# Recognizing a strand and its flanks on a clostridial L7Ae-family protein

A site built around a β-strand poses a double chemical problem. Its backbone carbonyl and amide groups need well-placed partners if they are to give up water, while the surrounding side chains call for a matching shape and charge. Here the site belongs to a ribosomal L7Ae/L30e/S12e/Gadd45 family protein from Clostridia, and the binder is a helical minibinder of 76 residues. Every structure and outcome described is computed, and none comes from an assay.

Target sequence: MSDAKVWGLIGLASRAGQVASGESACEIALRRGEAALVLLDEGASAGARKALSDACVYRGVPLFIVEAGRIAASIGKPGRMAAAVKPGSLAQQLQRLLQPDSNI

Starting binder sequence: MSIAEKLFKMLANNKLNISNLRKVVKKLSEEDFEELRRLVEERLKEKPSKALEWYFEDVKRAYEEVKREEEEEEEQ

Predicted structure:
């Protein structure tokens, strides 16, 4: 249910030009302050995992690990393992869906 | 529902933000962490998941770091 909405919003954000995809593009977006959240495919390489995780921790940007193939399918770009969503209303909607309101 | 069960549900549903784990793991007692480990291990036997493995590896690493730091502070 919430997963279908997440991937629908990712696709919409991509069509609106609000998604940077691929490890290098995500790192650039993070350095420029143009990433509100990052998604990373569970099949990503250990190097990509470390690089993007370290960058997200340093920048305070949310990072979520997602099921294999979901990013690529949602943005229509085969083989893409990472995506950064620009700040904006779509990113805010995504953050609410991905970060449930629980105080662990 | 225990804090371990709540955290496990987040991991299993791909809804844990791994760039902010230190705040989360500071709330875990040793008993909570062991319950989480058991839940993750049982789920992985039932249904393999690289994402769940990755999430737990990061949680474990953060937990061990925080607990080591707390022990060092108490020794001062």
């Amino acid at each position: 249910m919430s997963d279908a909405k997440v991937w629908g919003l990712i696709g919409l954000a991509s069509r609106a030009g609000q998604v940077a995809s691929g490890e290098s593009a995500c790192e650039i977006a993070l350095r420029r302050g143009e990433a509100a959240l990052v998604l990373l495919d569970e099949g990503a390489s250990a190097g990509a995992r470390k690089a993007l995780s370290d960058a997200c921790v340093y920048r305070g940007v949310p990072l979520f690990i997602v099921e294999a193939g979901r990013i690529a399918a949602s943005i229509g770009k085969p083989g893409r393992m990472a995506a950064a969503v620009k700040p904006g209303s779509l990113a805010q909607q995504l953050q609410r869906l991905l970060q449930p309101d629980s105080n662990i | 529902m225990s804090i371990a069960e709540k955290l496990f549900k987040m991991l299993a549903n791909n809804k844990l933000n791994i760039s902010n784990l230190r705040k989360v793991v500071k709330k875990l007692s040793e008993e909570d962490f062991e319950e989480l480990r058991r839940l993750v291990e049982e789920r992985l036997k039932e249904k393999p998941s690289k994402a769940l493995e990755w999430y737990f590896e990061d949680v474990k690493r953060a937990y061990e770091e925080v607990k080591r730091e707390e022990e060092e502070e108490e020794e001062q």

In the starting model, a binder loop lies along the target strand from Leu63 to Val66. The binder's fourth helix meets target Glu42, Arg49 and Ile65, and its first two helices meet the target's terminal Ile104. Each variant carries one mutation in the binder and is compared with the current lead, initially the starting design.

## The loop and the fourth helix

With isoleucine in place of Leu16, the predicted effect is strongly negative. The leucine only grazes target Leu63 and Phe64, yet the variant has no reliably modelled binding arrangement. So little contact cannot explain the result, though branching next to the backbone may disturb the shape of the loop.

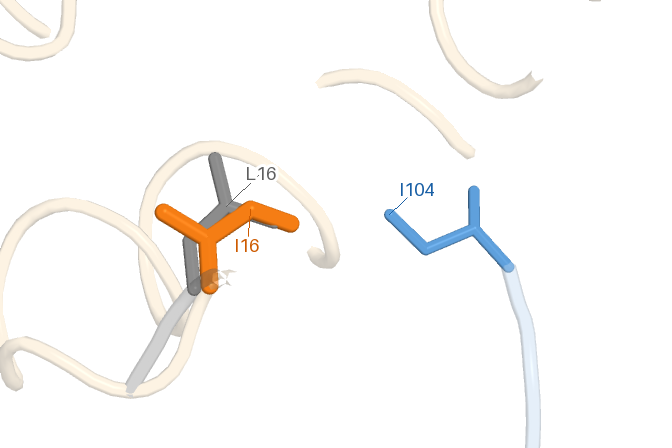
Isoleucine in place of binder Leu16, near target Ile104, with the old side chain gray, the new one orange and the target's residues blue. These views use one predicted model apiece and draw its polar contacts as dashes; the text goes by what most predictions agree on, which may be fewer bonds.

Aspartate in place of Lys15 has a large negative predicted effect. The lysine hydrogen-bonds to target Ser2 and the backbone of Leu97, and rests against Leu98 and Pro100. Aspartate, shorter and oppositely charged, makes only glancing contacts. New interactions of binder Asn13 and Asn14 with target Met1 apparently cannot make up for the lost reach and hydrogen bonds.

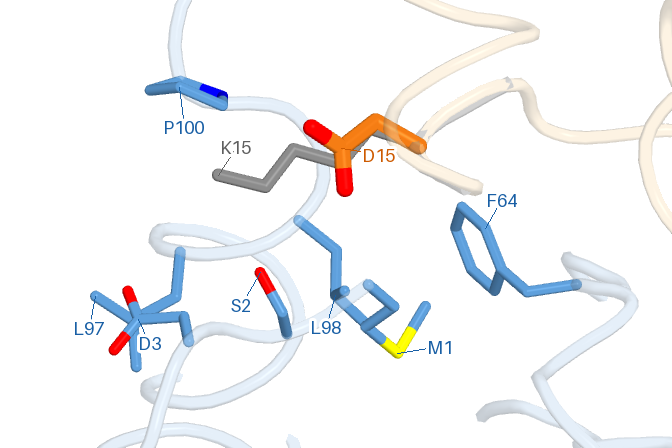
Aspartate in place of binder Lys15, with target Ser2, Leu97, Leu98 and Pro100.

For tyrosine in place of Ala51, the predicted effect is sharply negative. The alanine sits against target Glu42 and hydrogen-bonds to it through its own backbone. The variant yields no dependable model of the complex, suggesting that this close approach leaves no room for an aromatic ring.

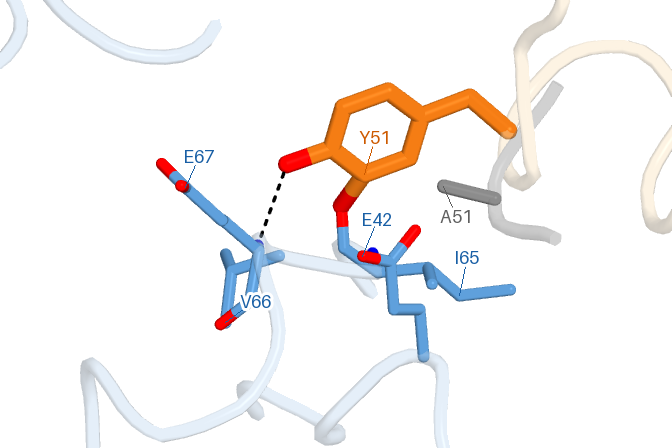
Tyrosine in place of binder Ala51, with target Glu42, Ile65, Val66 and Glu67.

Alanine in place of Tyr55 gives a strongly negative predicted effect. The tyrosine both covers target Ile65 and hydrogen-bonds to its backbone, answering the nonpolar and polar needs of the strand together. A methyl group is a poor substitute in either role, and the variant's placement on the target becomes uncertain.

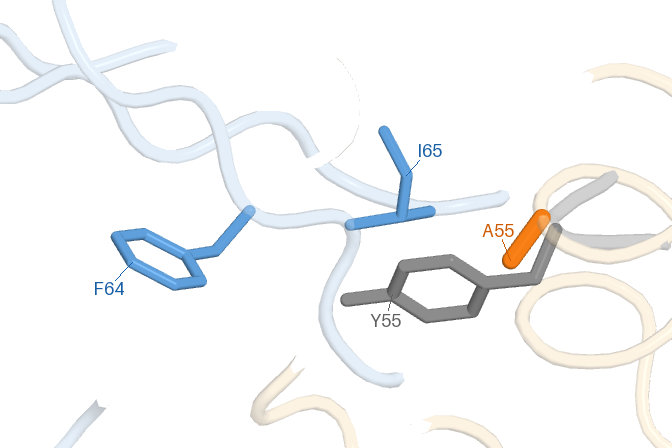
Alanine in place of binder Tyr55, with target Phe64 and Ile65.

## The loop along the target strand

When glutamine stands in place of Asn14, the predicted effect is positive. Asparagine hydrogen-bonds to the backbone of target Ile65, whereas glutamine reaches the backbone of Glu67 and lies against Val66. Binder Lys50 also gains a backbone hydrogen bond to target Glu42. The extra methylene seems to add packing while letting the amide find a partner farther along the chain. This variant becomes the current lead.

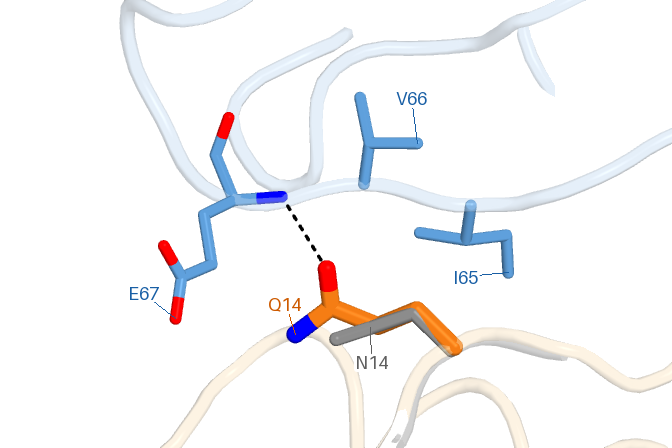
Glutamine in place of binder Asn14, with target Ile65, Val66 and Glu67.

Alanine in place of Ser19 has a positive predicted effect. Both residues nestle against target Cys56 and Val57, but the serine's hydrogen bond to the backbone of Val61 disappears. That bond may not repay the cost of stripping water from a hydroxyl in a largely nonpolar spot. Ala19 joins Gln14 in the current lead.

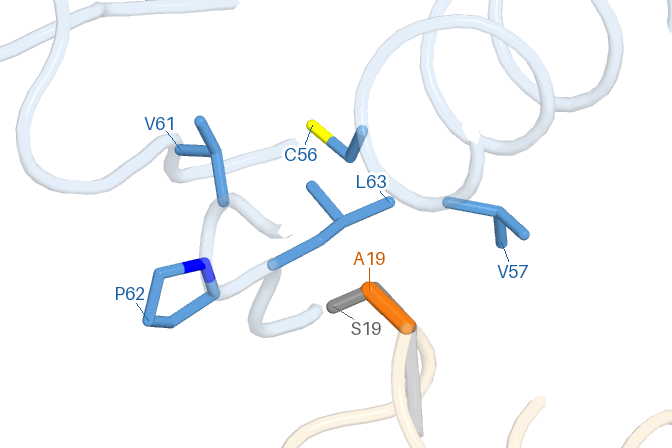
Alanine in place of binder Ser19, with target Cys56, Val57 and Val61.

## The fourth helix and the outer surface

With arginine in place of Lys67, the predicted effect is neutral. Neither side chain keeps up a contact with the target, and the positive charge is conserved. The current lead retains lysine.

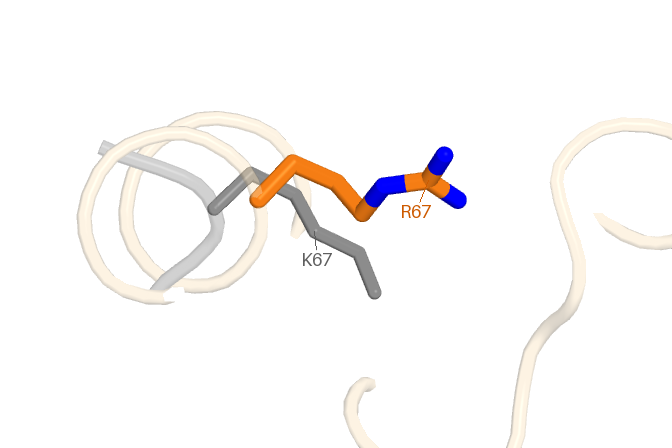
Arginine in place of binder Lys67, with no target residue near enough to show.

The predicted effect of isoleucine in place of Trp54 is positive. Tryptophan lies against target Glu42, Ala44, Arg49 and Ile65, and isoleucine keeps all but Ala44. Elsewhere, binder Asn17 gains contact with target Pro100, while binder Glu57 loses its salt bridge to target Arg49. A compact aliphatic group may seat the binder better against Ile65 and the hydrocarbon stems of the charged residues. The mutation is carried into the current lead.

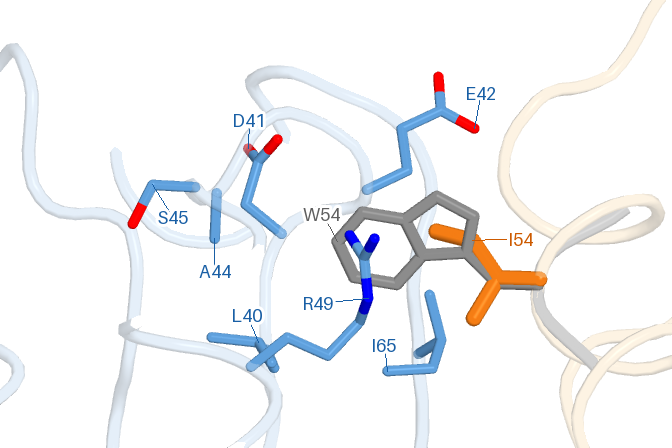
Isoleucine in place of binder Trp54, with target Glu42, Ala44, Arg49 and Ile65.

Valine in place of Ile54 gives a negative predicted effect. One carbon smaller, it still touches target Arg49 and Ile65 but no longer Glu42. Binder Asp58 gains a salt bridge to target Arg49, and binder Met10 meets target Ile104, evidently without compensating. The position seems to need enough bulk to span the patch, so isoleucine stays.

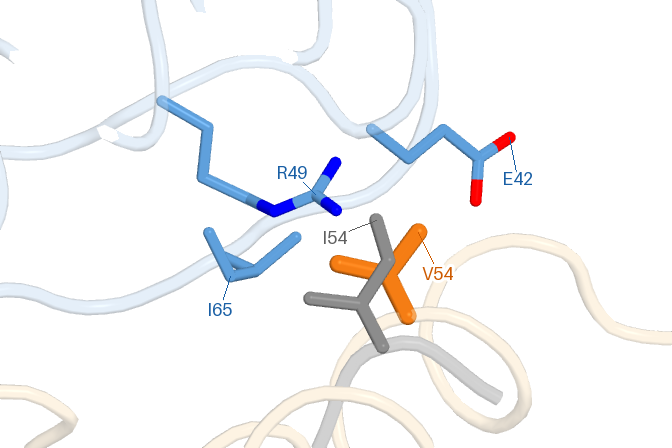
Valine in place of binder Ile54, with target Glu42, Arg49 and Ile65.

For aspartate in place of Glu30, the predicted effect is negligible. This position in the binder's third helix has no lasting contact with the target in either form, and the mutation is not kept.

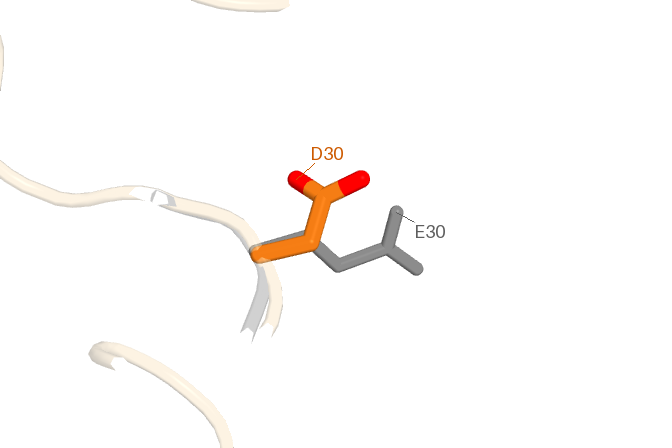
Aspartate in place of binder Glu30, with no target residue close by.

Proline in place of Ala4 is likewise neutral in its predicted effect. Neither residue engages the target, although binder Lys6 gains contact with target Ile104. Proline is often tolerated in the first turn of a helix, which may apply here. The current lead keeps alanine.

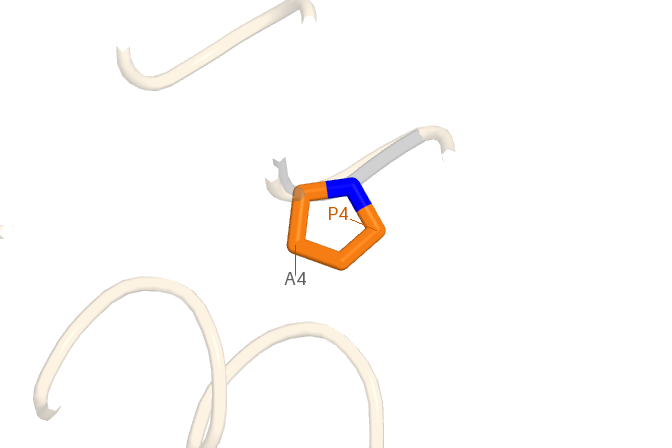
Proline in place of binder Ala4, with no target residue within range.

## The loop beside the target's Cys56 and Pro62

With isoleucine in place of Ala19, the predicted effect is strongly negative. The larger side chain keeps contact with target Cys56 and Val57 and extends to Gly60 and Val61. Binder Asn17 loses target Pro100, however, and binder Lys6 and Met10 replace Leu7 against target Ile104. These shifts suggest that the added bulk pushes the binder out of position.

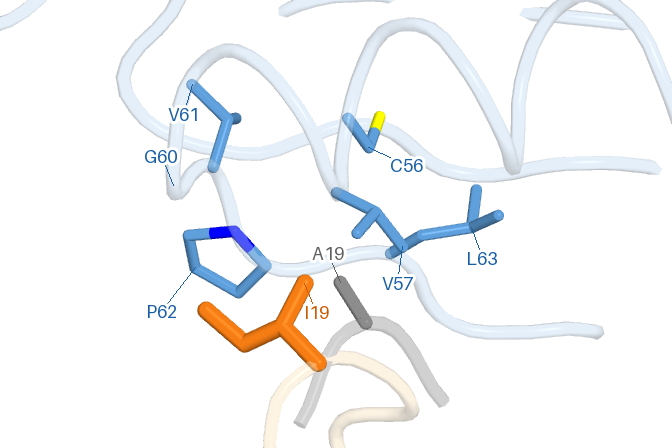
Isoleucine in place of binder Ala19, with target Cys56, Val57, Gly60 and Val61.

Serine in place of Ala19, a return to the starting residue, has a negative predicted effect. The hydrogen bond to the backbone of target Val61 reappears, and binder Met10 and Lys15 gain contacts, but binder Asn17 loses target Pro100. The preference for a methyl group over a hydroxyl-bearing one thus holds with Ile54 present, and alanine remains.

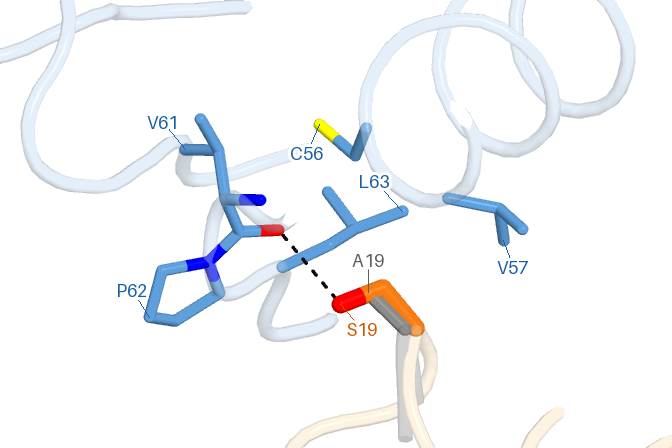
Serine in place of binder Ala19, with target Cys56, Val57 and Val61.

Phenylalanine in place of Asn17 produces a large negative predicted effect. The asparagine fits among target Pro62, Phe64 and Pro100 and hydrogen-bonds to the backbone at Leu63 and Pro100. With phenylalanine, no convincing complex emerges. Although the neighbouring side chains are nonpolar, the ring cannot replace an amide's hydrogen bonding and is probably too large.

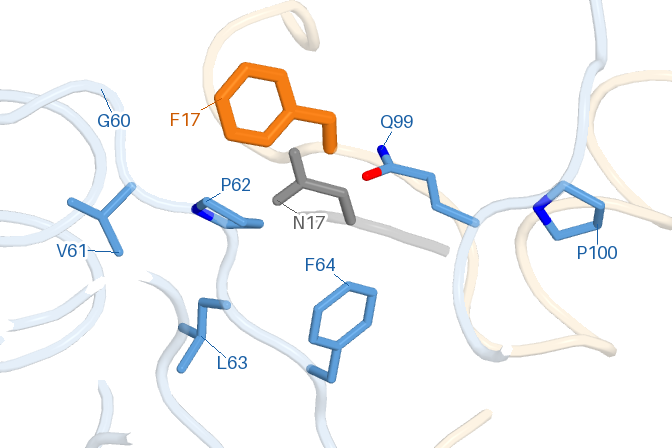
Phenylalanine in place of binder Asn17, with target Pro62, Leu63, Phe64 and Pro100.

## The helical faces and the loop

Tyrosine in place of Ala51, now in a binder carrying Gln14, Ala19 and Ile54, again has a strongly negative predicted effect. Alanine still packs and hydrogen-bonds against target Glu42, and the tyrosine variant still lacks a reliable placement. Removing the nearby tryptophan does not appear to have made room for a ring.

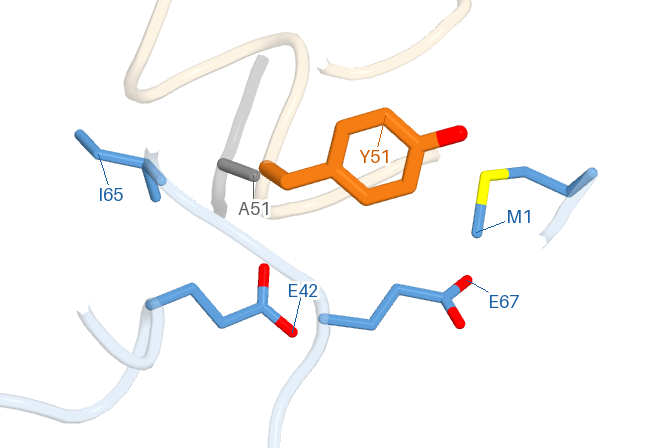
Tyrosine in place of binder Ala51, with target Glu42, Ile65 and Glu67.

For arginine in place of Glu65, the predicted effect is neutral. The charge is reversed, but neither residue makes a persistent contact with the target. A new contact between binder Lys15 and target Leu98 brings no clear benefit, and the current lead is unchanged.

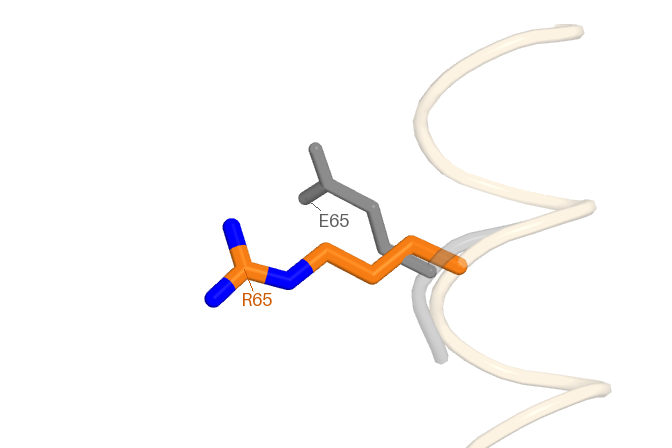
Arginine in place of binder Glu65, with no target residue nearby.

Isoleucine in place of Val24 has essentially no predicted effect. Valine rests against target Ile104, while isoleucine only brushes it. The target's chain end may be mobile enough that the exact fit matters little. Valine is retained.

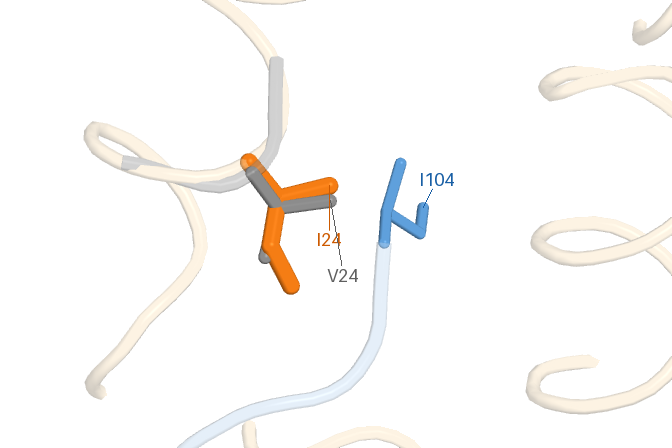
Isoleucine in place of binder Val24, with target Ile104.

With aspartate in place of Ile54, the predicted effect is heavily negative. Isoleucine's packing against target Glu42, Arg49 and Ile65 gives way to a complex that cannot be modelled with confidence. A carboxylate could in principle pair with Arg49, but it would also sit near acidic Glu42 and nonpolar Ile65, which probably suit it poorly.

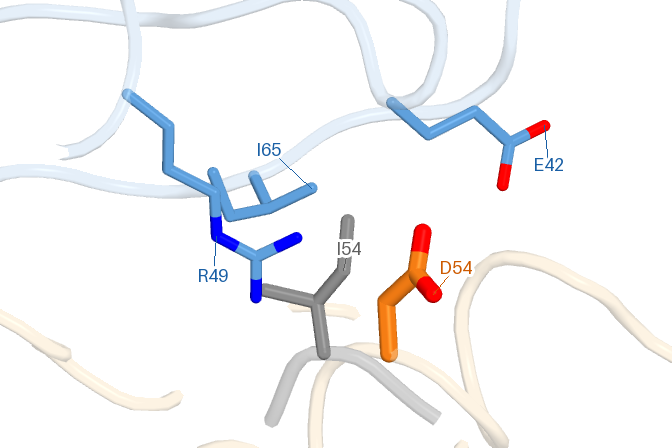
Aspartate in place of binder Ile54, with target Glu42, Arg49 and Ile65.

The predicted effect of leucine in place of Ala19 is strongly negative. Leucine keeps target Val57 but leaves Cys56 for Gly60, Val61 and Pro62. Binder Lys15 gains target Pro100 as binder Asn17 loses it, and binder Val24 parts from target Ile104. Since leucine and isoleucine both fare badly, size is a likelier cause than the position of the branch.

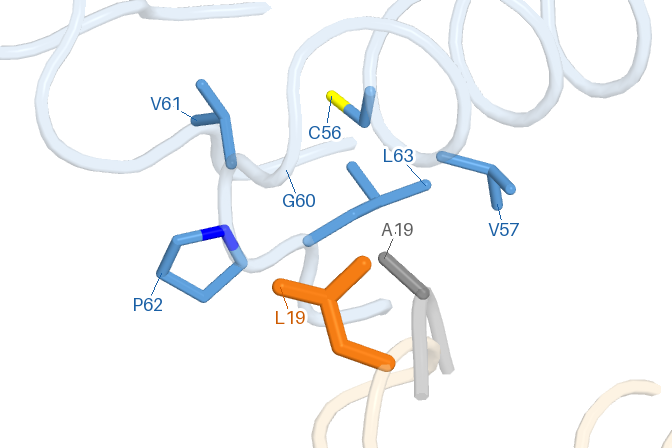
Leucine in place of binder Ala19, with target Cys56, Val57, Gly60, Val61 and Pro62.

## The interface as a whole

The best design overall carries glutamine in place of Asn14, alanine in place of Ser19 and isoleucine in place of Trp54. Its interface is modelled with confidence, and the combined predicted effect relative to the starting design is strongly positive.

Final binder sequence: MSIAEKLFKMLANQKLNIANLRKVVKKLSEEDFEELRRLVEERLKEKPSKALEIYFEDVKRAYEEVKREEEEEEEQ

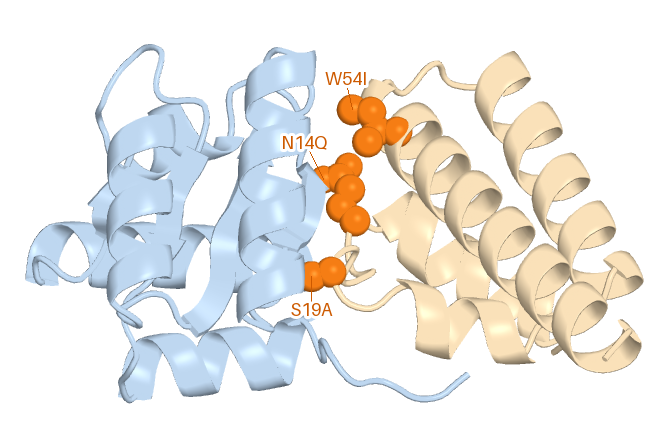
The whole final complex, with the target pale blue, the binder pale orange and the side chains that differ from the start as orange spheres.

The predictions favor a binder that satisfies the backbone in and around the target strand while covering its nonpolar side chains. Binder Gln14 reaches the target backbone at Glu67, Asn17 at Leu63 and Pro100, and Tyr55 at Ile65, which it also covers. Binder Ile18, never varied, pairs backbone to backbone with target Leu63 and lies against Leu63 and Ile65. The models also prefer leucine to isoleucine at binder position 16 and lysine to aspartate at 15, although Lys15 has no steady contact in the final complex.

On the flanks, the predictions favor nonpolar side chains of closely matched size: alanine at binder position 19 against target Cys56 and Val57, alanine at 51 against target Glu42, and isoleucine at 54 across target Glu42, Arg49 and Ile65. They disfavor bulk at binder positions 17, 19 and 51, a hydroxyl at 19, a smaller or acidic replacement for Ile54, and loss of the tyrosine at 55. The mutations tried away from the interface or beside the target's tail change little, and an added hydrogen bond or salt bridge is no guarantee of better predicted binding.